# Fitting an antibody to a RelE/ParE toxin

How can an antibody hold a surface where hydrophobic side chains lie among lysines and arginines? It has to cover the oily parts while leaving the charges access to water or to a partner. This site, formed mainly of helices and strands, belongs to a bacterial RelE/ParE family toxin from a type II toxin-antitoxin system.

The target sequence: MAYKIEWDIRAYRELKEINNKDAVRILNAVNKLYKQPYVSGEPLEGKFKGKYRMRVGDYRVIYWVKEDEKTVYIISVGHRKDIYR

The starting antibody Fv: VH: QVQLQESGPGLVKPSETLSLTCTVSGGSVSGSSWSWIRQPPGKGLEWIGYILYSGSTYYNPSLKSRVTISVDTAKNQFSLNLNSVTAADTAVYYCARDFIIYISGGGPLIYMDVWGQGTPVTVSS VL: DIVMTQSPLSLPVTPGEPASMSCRSSQSSVYSDGYNDFDWYLQKPGQSPQLLIYLRYIIYSGVSDRFSGSGSGTNFTLKISRVEAEDVGVYYCMQSIQDPVTFGPGTKVDIK

Modelled complex:
């Protein structure tokens, strides 16, 4: 069962500010979410309950799995100490 | 890994339908979005349309009334039909795998990351 | 339709030297937030096009890091830091943000 990957515009802009090598690694990791988004990342707690985090080197990808639409929504991408949302 | 090969007749008569098939190997036709692109002799590239993994199709408005793109999952193929051809449809036809990024509130960004070798088609009496 | 233009249309190069080419769209995306990203394809003589750079600056897998992309707004640049003989071909820019997908006319790169 495949999921659609959809980017929040701000997450997309964040990706474009990352150096080439790390951006490629992030894109490759995000694209793999189409198969098993619940396995590839960790569920978050507290104010971020219902969202997931995937680690890619020094970067973190925050995403939401909207199961009823079969969509992984990429909320933010950032360095581990700078991630906001 | 994923490889694409176009097939179909190289010569088509005016007013007839051009039918091309792209065979996918090393991957599943069901797992991706697929594009058709053409290149008239000595000219640049013209996007024809794509079919999404959902089955939804999008066609270049200049060709929309004449174009159909479809998928055959049993044969692991996708196809192009272009009706009522004229000499202007003479071109090399390419199939391609799309890499798609969907942006909320916008249209999809599409990159054609795997291309077939191309198949020349001449429309002539 | 967004019209893509490229400059120069013909670019003679010497191996070992840098090369640069540009791409311009007829207007910005309808999305006013600067969401204009071009992609670059190379068509070597007798071959099908191949993806070089997407999202403006990201080098596709297997493509040499001698290639780099940059730009903003409606103007984008592809650079080759050191030209090699295998870089000969026609370079096309492309946009897919607004339907229909459109390509530039190409920059033909040849050895002097």
């Amino acid at each position: 069962m495949a999921y659609k990957i959809e980017w929040d515009i701000r997450a997309y802009r964040e990706l474009k500010e990352i150096n080439n090598k790390d951006a490629v690694r992030i894109l490759n990791a995000v694209n793999k979410l189409y198969k098993q988004p619940y396995v590839s990342g960790e569920p978050l707690e507290g104010k971020f309950k219902g969202k997931y985090r995937m680690r890619v080197g020094d970067y973190r990808v925050i995403y939401w799995v909207k199961e009823d639409e079969k969509t992984v929504y990429i909320i933010s991408v950032g360095h581990r100490k700078d991630i906001y949302r | 890994q994923v490889q694409l090969q176009e097939s179909g007749p190289g010569l088509v008569k005016p007013s007839e339908t051009l039918s091309l098939t792209c065979t996918v190997s090393g991957g599943s036709v069901s797992g991706s979005s697929w594009s058709w692109i053409r290149q008239p002799p000595g000219k640049g590239l013209e996007w024809i349309g794509y079919i999404l993994y959902s089955g939804s199709t999008y066609y270049n408005p200049s060709l929309k009334s004449r174009v159909t793109i479809s998928v055959d999952t049993a044969k692991n193929q996708f196809s192009l039909n272009l009706n009522s051809v004229t000499a202007a449809d003479t071109a090399v036809y390419y199939c391609a795998r799309d890499f798609i990024i969907y942006i909320s509130g916008g249209g999809p960004l599409i990159y054609m990351d795997v291309w077939g070798q191309g198949t020349p088609v001449t429309v002539s009496s | 339709d967004i019209v893509m233009t490229q400059s120069p249309l013909s670019l003679p190069v010497t191996p070992g030297e840098p090369a640069s080419m540009s791409c311009r769209s007829s207007q910005s995306s309808v999305y006013s937030d600067g969401y204009n990203d071009f992609d670059w394809y190379l068509q070597k003589p007798g071959q099908s096009p191949q993806l070089l750079i997407y999202l403006r600056y990201i080098i596709y897998s297997g493509v040499s890091d001698r290639f780099s992309g940059s730009g903003s707004g409606t103007n984008f640049t592809l650079k080759i830091s050191r030209v090699e003989a295998e870089d000969v071909g026609v370079y096309y820019c492309m946009q897919s943000i607004q339907d229909p997908v459109t390509f530039g006319p190409g920059t033909k790169v040849d050895i002097k």

H: marks the antibody's heavy chain and L: its light chain, while residues without a prefix belong to the target. Numbering runs sequentially along each chain and follows no antibody scheme.

At each step, a script introduces mutations into the working design, meaning the best one so far. All structures and binding changes here are computed by a model, and none is measured.

## H:I101->Y and H:L109->I

If I introduce H:I101->Y and H:L109->I, does binding go down? Yes, predicted binding drops sharply, and the starting design stays.

Both positions lie in CDR-H3, where H:I101 rests against W7 and L27, and H:L109 against Y12. The variant cannot be placed reliably, so its contacts are unknown. Tyrosine may be too large or polar for this hydrophobic spot, but either mutation could be responsible.

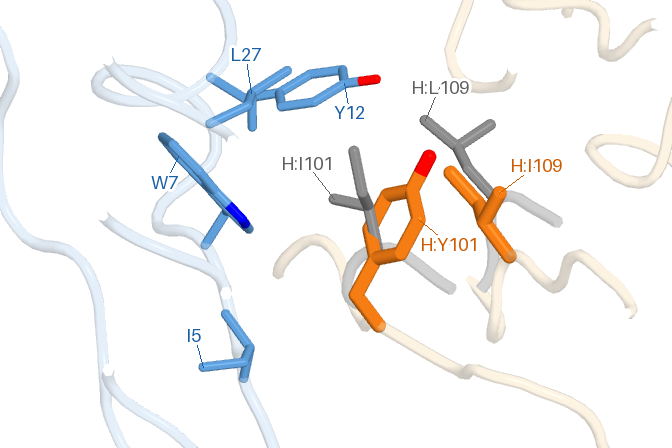
H:I101->Y and H:L109->I near I5, W7, Y12 and L27, with old side chains gray, new ones orange and target residues blue. Here and below, any dashes link polar atoms that lie close in one sampled model; the text follows the consensus of the predictions, so the two can differ.

## H:Y102->W and L:I58->F

Do H:Y102->W and L:I58->F leave binding unchanged? No, modelled binding goes up, and both join the working design.

In CDR-H3, H:W102 keeps the tyrosine's packing along K4, I5 and E6 and its backbone hydrogen bond with W7. In CDR-L2, L:I58 touches V24, whereas L:F58 also reaches L15, K16, A23 and L27. Elsewhere, H:S104 gains a hydrogen bond to E6 and L:Y35 leaves Y12. The phenyl ring's wider coverage plausibly helps, though the tryptophan may contribute too.

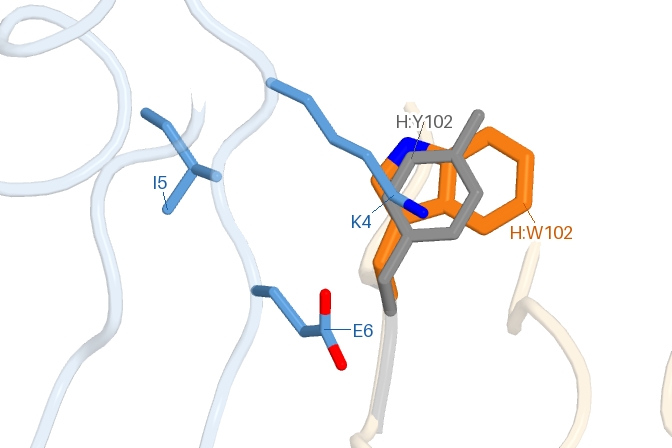
H:Y102->W beside target K4, I5 and E6.

## H:F99->L and L:R56->Y

Do H:F99->L and L:R56->Y bring about stronger binding than the working design's? No, computed binding weakens greatly, and neither is kept.

H:F99 in CDR-H3 lies against N31, and L:R56 in CDR-L2 sits near the similarly charged K16. Removing that repulsion looks attractive, yet the variant has no dependable pose, and the contacts do not explain why.

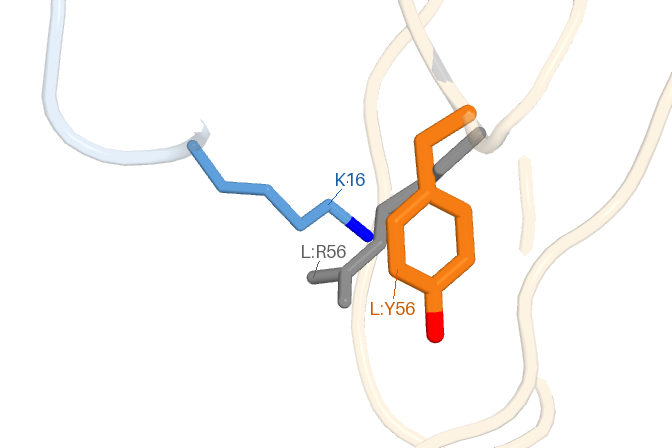
L:R56->Y near target K16.

## H:G31->L and L:G34->I

So if I introduce H:G31->L and L:G34->I, does binding go down? No, it is predicted to go up, and both carry forward.

H:G31 in CDR-H1 has no lasting contact, and L:G34 in CDR-L1 only grazes Y12. Now H:L31 meets Y34, while L:I34 lies along I9, Y12, R13 and K16. The added nonpolar packing probably outweighs what is lost: H:I101 against W7, H:L109 against Y12, and the hydrogen bond from H:S104 to E6.

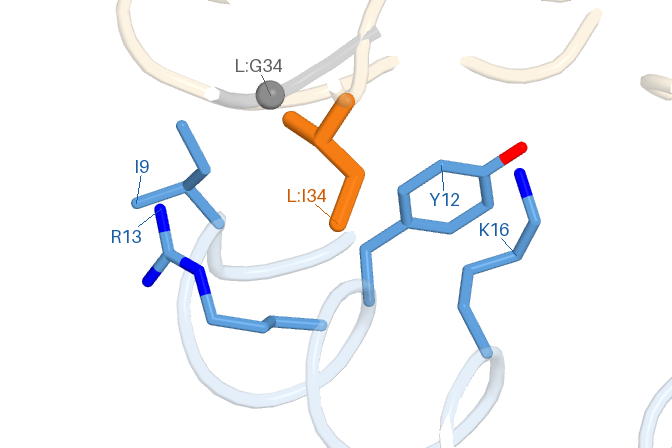
L:G34->I with target I9, Y12, R13 and K16.

## H:I103->Y and L:L55->V

Do H:I103->Y and L:L55->V leave binding unchanged? No, predicted binding falls steeply, and the pair is discarded.

H:I103 in CDR-H3 nestles against I9 and Y12, while L:L55 in CDR-L2 only brushes Y12, K16 and L27. No trustworthy complex emerges after mutation. A ring may crowd the isoleucine's space, although the valine's effect cannot be separated out.

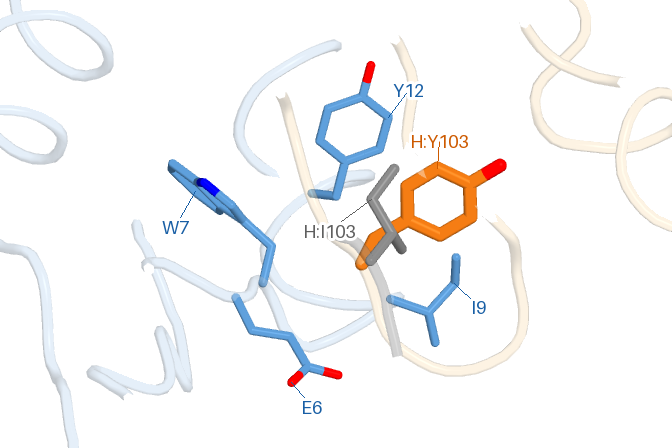
H:I103->Y among target E6, W7, I9 and Y12.

## H:L109->W and L:Y57->Q

Do H:L109->W and L:Y57->Q strengthen binding? No, it weakens in the model, so the working design stands.

H:W109 loses the leucine's faint touch on Y12. In CDR-L2, L:Q57 preserves the tyrosine's contacts with K16 and its backbone hydrogen bond to N20, and the L:L55 backbone gains a bond to K16. These small changes do not readily explain the decline.

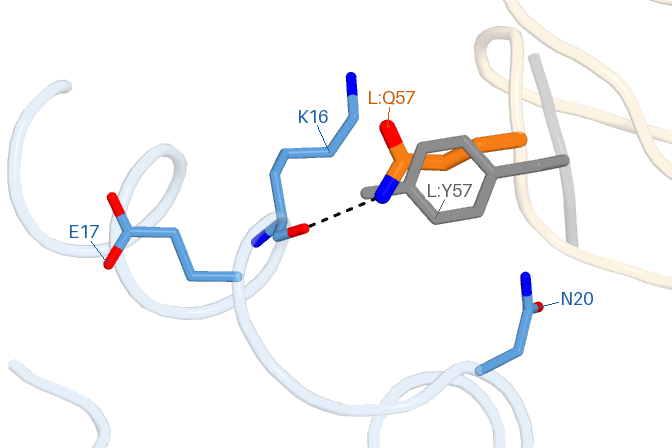
L:Y57->Q beside target K16, E17 and N20.

## L:Y57->H and L:F58->T

If I introduce L:Y57->H and L:F58->T, does binding go down? Yes, the predicted drop is large, and both are set aside.

Together, these CDR-L2 neighbours hold K16, N20 and the hydrophobic patch around V24. With both replaced, the model cannot settle on a placement. Small, polar threonine probably covers that patch poorly, and histidine may add to the cost.

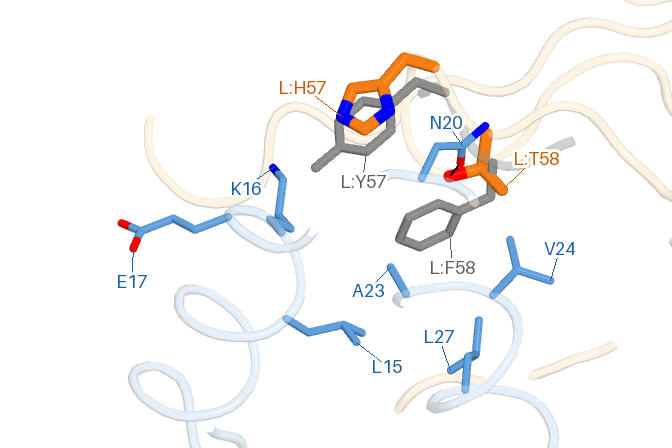
L:Y57->H and L:F58->T with target K16, N20, A23, V24 and L27.

## H:L31->E and H:I103->M

Do H:L31->E and H:I103->M leave binding unchanged? No, computed binding goes down, and neither carries forward.

H:E31 still lies against Y34, adding a hydrogen bond to it and a salt bridge with K35. H:M103 keeps Y12 but loses I9. That lost packing, or the cost of stripping water from glutamate, may outweigh the new polar contacts.

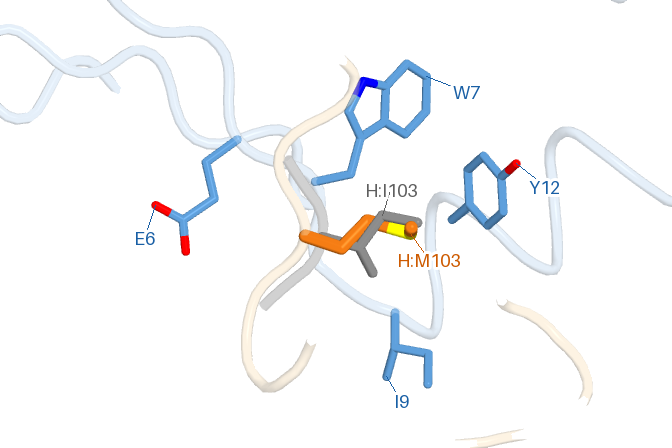
H:I103->M near target E6, W7, I9 and Y12.

## H:Y111->Q and L:Y57->W

Do H:Y111->Q and L:Y57->W give stronger binding than the working design's? No, weaker binding is expected, and they are dropped.

H:Q111 in CDR-H3 gives up a glancing contact with N31. L:W57 spreads over K16, N20 and A23 but lacks the tyrosine's hydrogen bond to the K16 backbone. L:I34 also leaves R13. A restored bond from H:S104 to E6 and closer contact between L:L55 and Y12 apparently do not compensate.

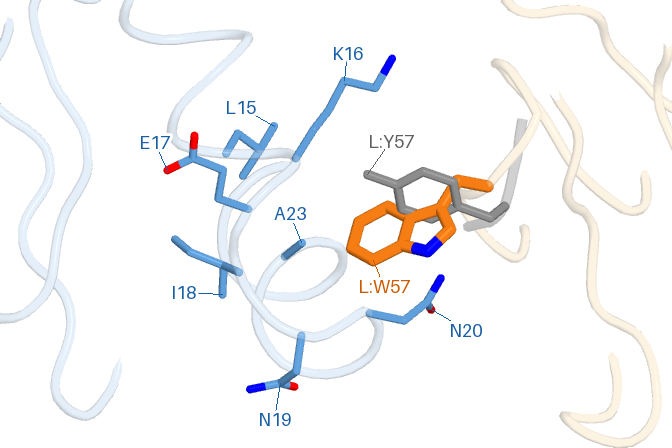
L:Y57->W with target residues including K16, N20 and A23.

## H:L31->W and L:F58->Q

So if I introduce H:L31->W and L:F58->Q, does binding go down? Yes, it plunges in the prediction, and the working design is retained.

The mutations replace the leucine against Y34 and the ring over A23, V24 and L27, leaving no reliable structure to inspect. Glutamine's amide seems ill suited to that oily patch, and tryptophan might be too bulky beside Y34.

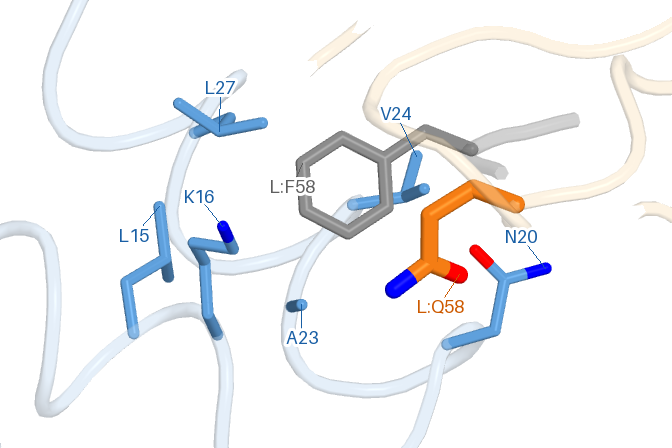
L:F58->Q near target L15, A23, V24 and L27.

## L:L55->I and L:Y57->W

Do L:L55->I and L:Y57->W leave binding unchanged? No, modelled binding is much weaker, and both are rejected.

L:I55 makes the same faint contacts as leucine, while L:W57 again lacks the bond to the K16 backbone. L:I34 loses Y12 and R13, and L:F58 loses K16. In exchange, H:I101 meets L27, H:L109 meets Y12 and the L:I34 backbone bonds to K16. This reshuffling suggests that the light chain sits less well.

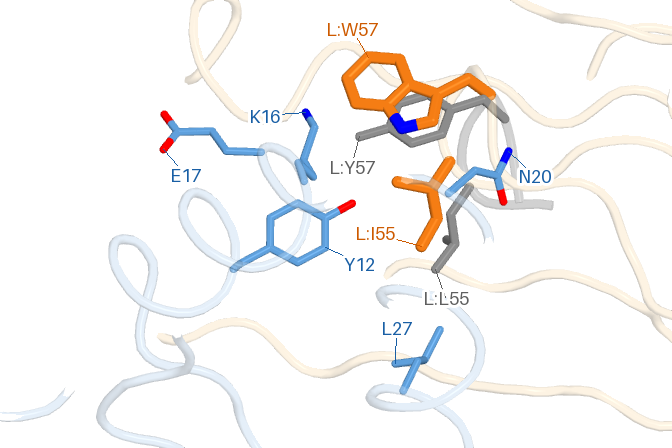
L:L55->I and L:Y57->W with target Y12, K16, N20 and L27.

## H:Y53->R and L:F58->A

Do H:Y53->R and L:F58->A bring about stronger binding? No, predicted binding weakens severely, and neither stays.

H:Y53 in CDR-H2 leans on K4, so arginine there could introduce repulsion. Alanine removes the ring that covers the V24 patch. Both explanations remain inferences, since the variant's position on the target is uncertain.

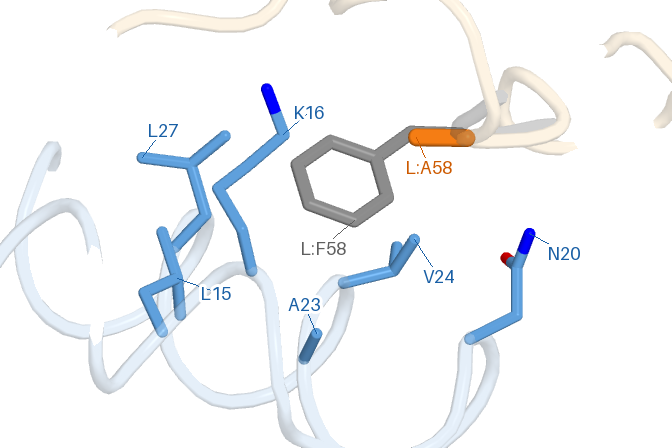
L:F58->A, laid onto the earlier design's pose, near target L15, A23, V24 and L27.

## H:Y53->G and H:W102->E

If I introduce H:Y53->G and H:W102->E, does binding go down? Yes, computed binding drops a long way, and the pair is left behind.

H:G53 loses K4. H:E102 retains K4, E6 and the backbone bond with W7, but no longer covers I5 and brings a negative charge near E6. The backbone bond alone seems insufficient, and this strand probably needs side-chain packing too.

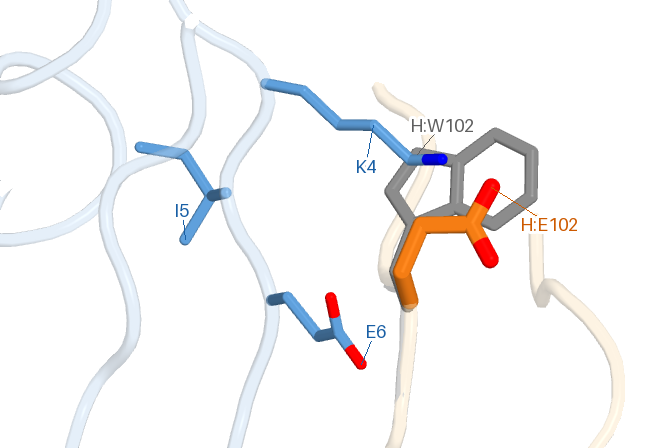
H:W102->E beside target K4, I5 and E6.

## H:S104->E and L:Y57->W

Do H:S104->E and L:Y57->W leave binding unchanged? No, it is predicted to go down, so neither is adopted.

In CDR-H3, H:E104 keeps the backbone pairing with W7 and the contacts with Y73. However, it loses serine's additional hydrogen bond to the W7 backbone and approaches the negative D8. Repulsion is a plausible cause, though L:W57 also gives up the bond to the K16 backbone.

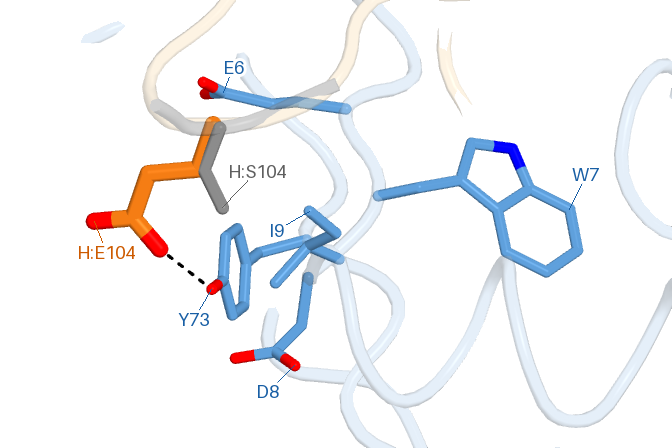
H:S104->E among target E6, W7, D8, I9 and Y73.

## H:I103->W and L:Y35->D

Do H:I103->W and L:Y35->D improve on the working design's binding? No, the model expects far weaker binding, and both are discarded.

Beforehand, H:I103 touches I9 and Y12, and L:Y35 in CDR-L1 also touches I9. Afterwards, no credible arrangement is found. Tryptophan may overfill the space, while aspartate would put a charge beside a hydrophobic side chain.

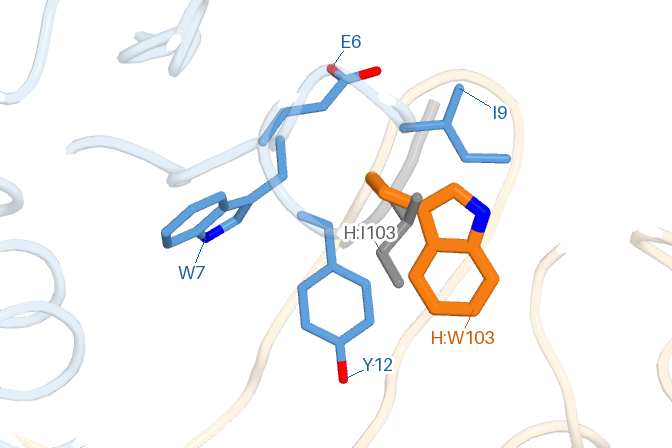
H:I103->W near target E6, W7, I9 and Y12.

## L:Y57->T and L:I59->L

So if I introduce L:Y57->T and L:I59->L, does binding go down? No, predicted binding rises, and both enter the working design.

L:T57 gives up K16 but adds a side-chain hydrogen bond to N20 alongside its backbone one. Also in CDR-L2, L:L59 skims only V24, where isoleucine skims N20 too. L:F58 trades L15 for N20, H:I101 replaces framework L:Y54 against L27, and the L:L55 backbone bonds to K16. A closer fit around N20 may explain the gain, and the tyrosine's bond to K16 appears dispensable.

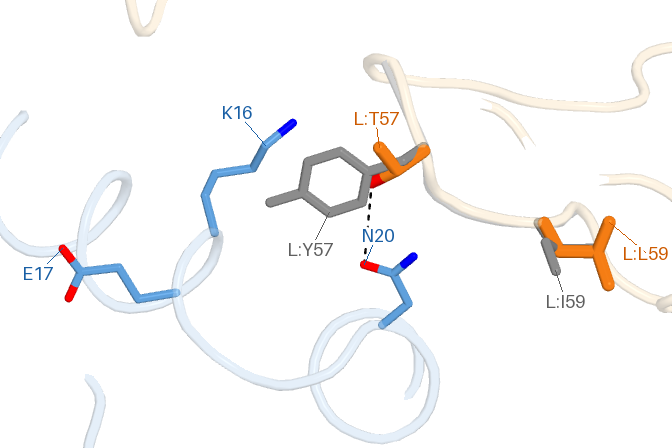
L:Y57->T and L:I59->L with target K16, E17 and N20.

## L:V30->P and L:D33->E

Do L:V30->P and L:D33->E leave binding unchanged? Yes, it is about the same in the model, and they are not carried forward.

Neither CDR-L1 position holds a persistent target contact before or after this step, which probably explains the tolerance. L:I34 loses its contact with K16 at little apparent cost.

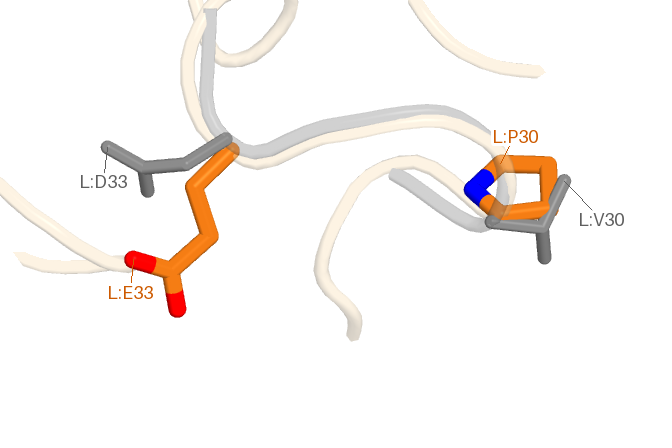
L:V30->P and L:D33->E, with no target residue close enough to be drawn.

## H:I103->V and L:D37->E

Do H:I103->V and L:D37->E bring about stronger binding? No, predicted binding roughly matches that of the working design, which stays.

H:V103 still touches I9 and Y12, and L:E37 in CDR-L1 preserves the hydrogen bond to Y12 and salt bridge with K16. H:S104 gains a bond to the I9 backbone and H:L109 meets Y12, without evident benefit. Both replacements seem to do the same jobs as the originals.

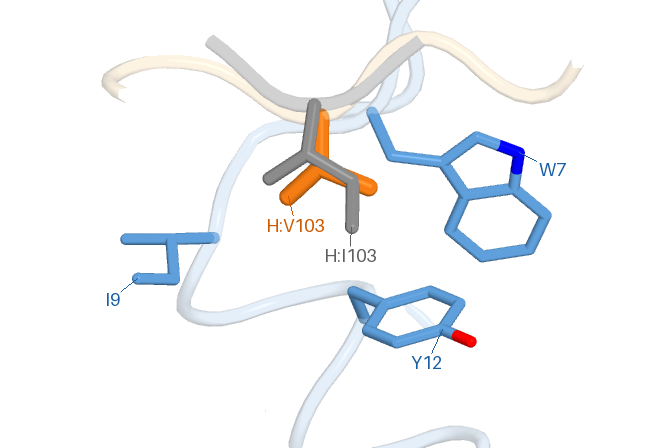
H:I103->V beside target W7, I9 and Y12.

## The resulting design

Which design comes out best? It carries H:G31->L, H:Y102->W, L:G34->I, L:Y57->T, L:I58->F and L:I59->L. Its interface is modelled with confidence, and it is predicted to bind far better than the start.

Its sequence: VH: QVQLQESGPGLVKPSETLSLTCTVSGGSVSLSSWSWIRQPPGKGLEWIGYILYSGSTYYNPSLKSRVTISVDTAKNQFSLNLNSVTAADTAVYYCARDFIIWISGGGPLIYMDVWGQGTPVTVSS VL: DIVMTQSPLSLPVTPGEPASMSCRSSQSSVYSDIYNDFDWYLQKPGQSPQLLIYLRTFLYSGVSDRFSGSGSGTNFTLKISRVEAEDVGVYYCMQSIQDPVTFGPGTKVDIK

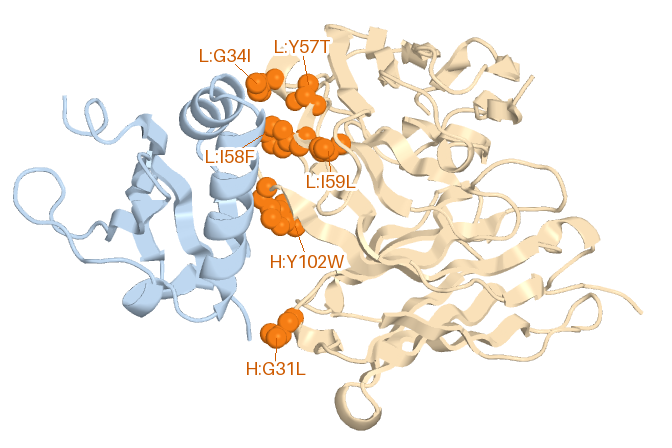
The whole final complex, with the target pale blue, the binder pale orange and side chains that differ from the start as orange spheres.

## What does this target want from a binder?

Because every mutation comes with a partner, preferences at single positions are inferences. The predictions favor hydrophobic coverage of the helices: phenylalanine at L:58 over A23, V24 and L27, isoleucine at L:34 along Y12, R13 and K16, and leucine at H:31 against Y34. Beside I9 and Y12, they favor a compact, branched isoleucine or valine at H:103, with H:I101 and H:F99 retained against L27 and N31.

Along the strand, they favor a large aromatic at H:102 and serine at H:104, both pairing with the W7 backbone. The preferred polar partners are an acid at L:37 for Y12 and K16, and threonine at L:57 for N20.

The predictions argue against small or polar residues at L:58, rings at H:103, tryptophan at L:57, and acids at H:102 or H:104, close to the target's own E6 and D8.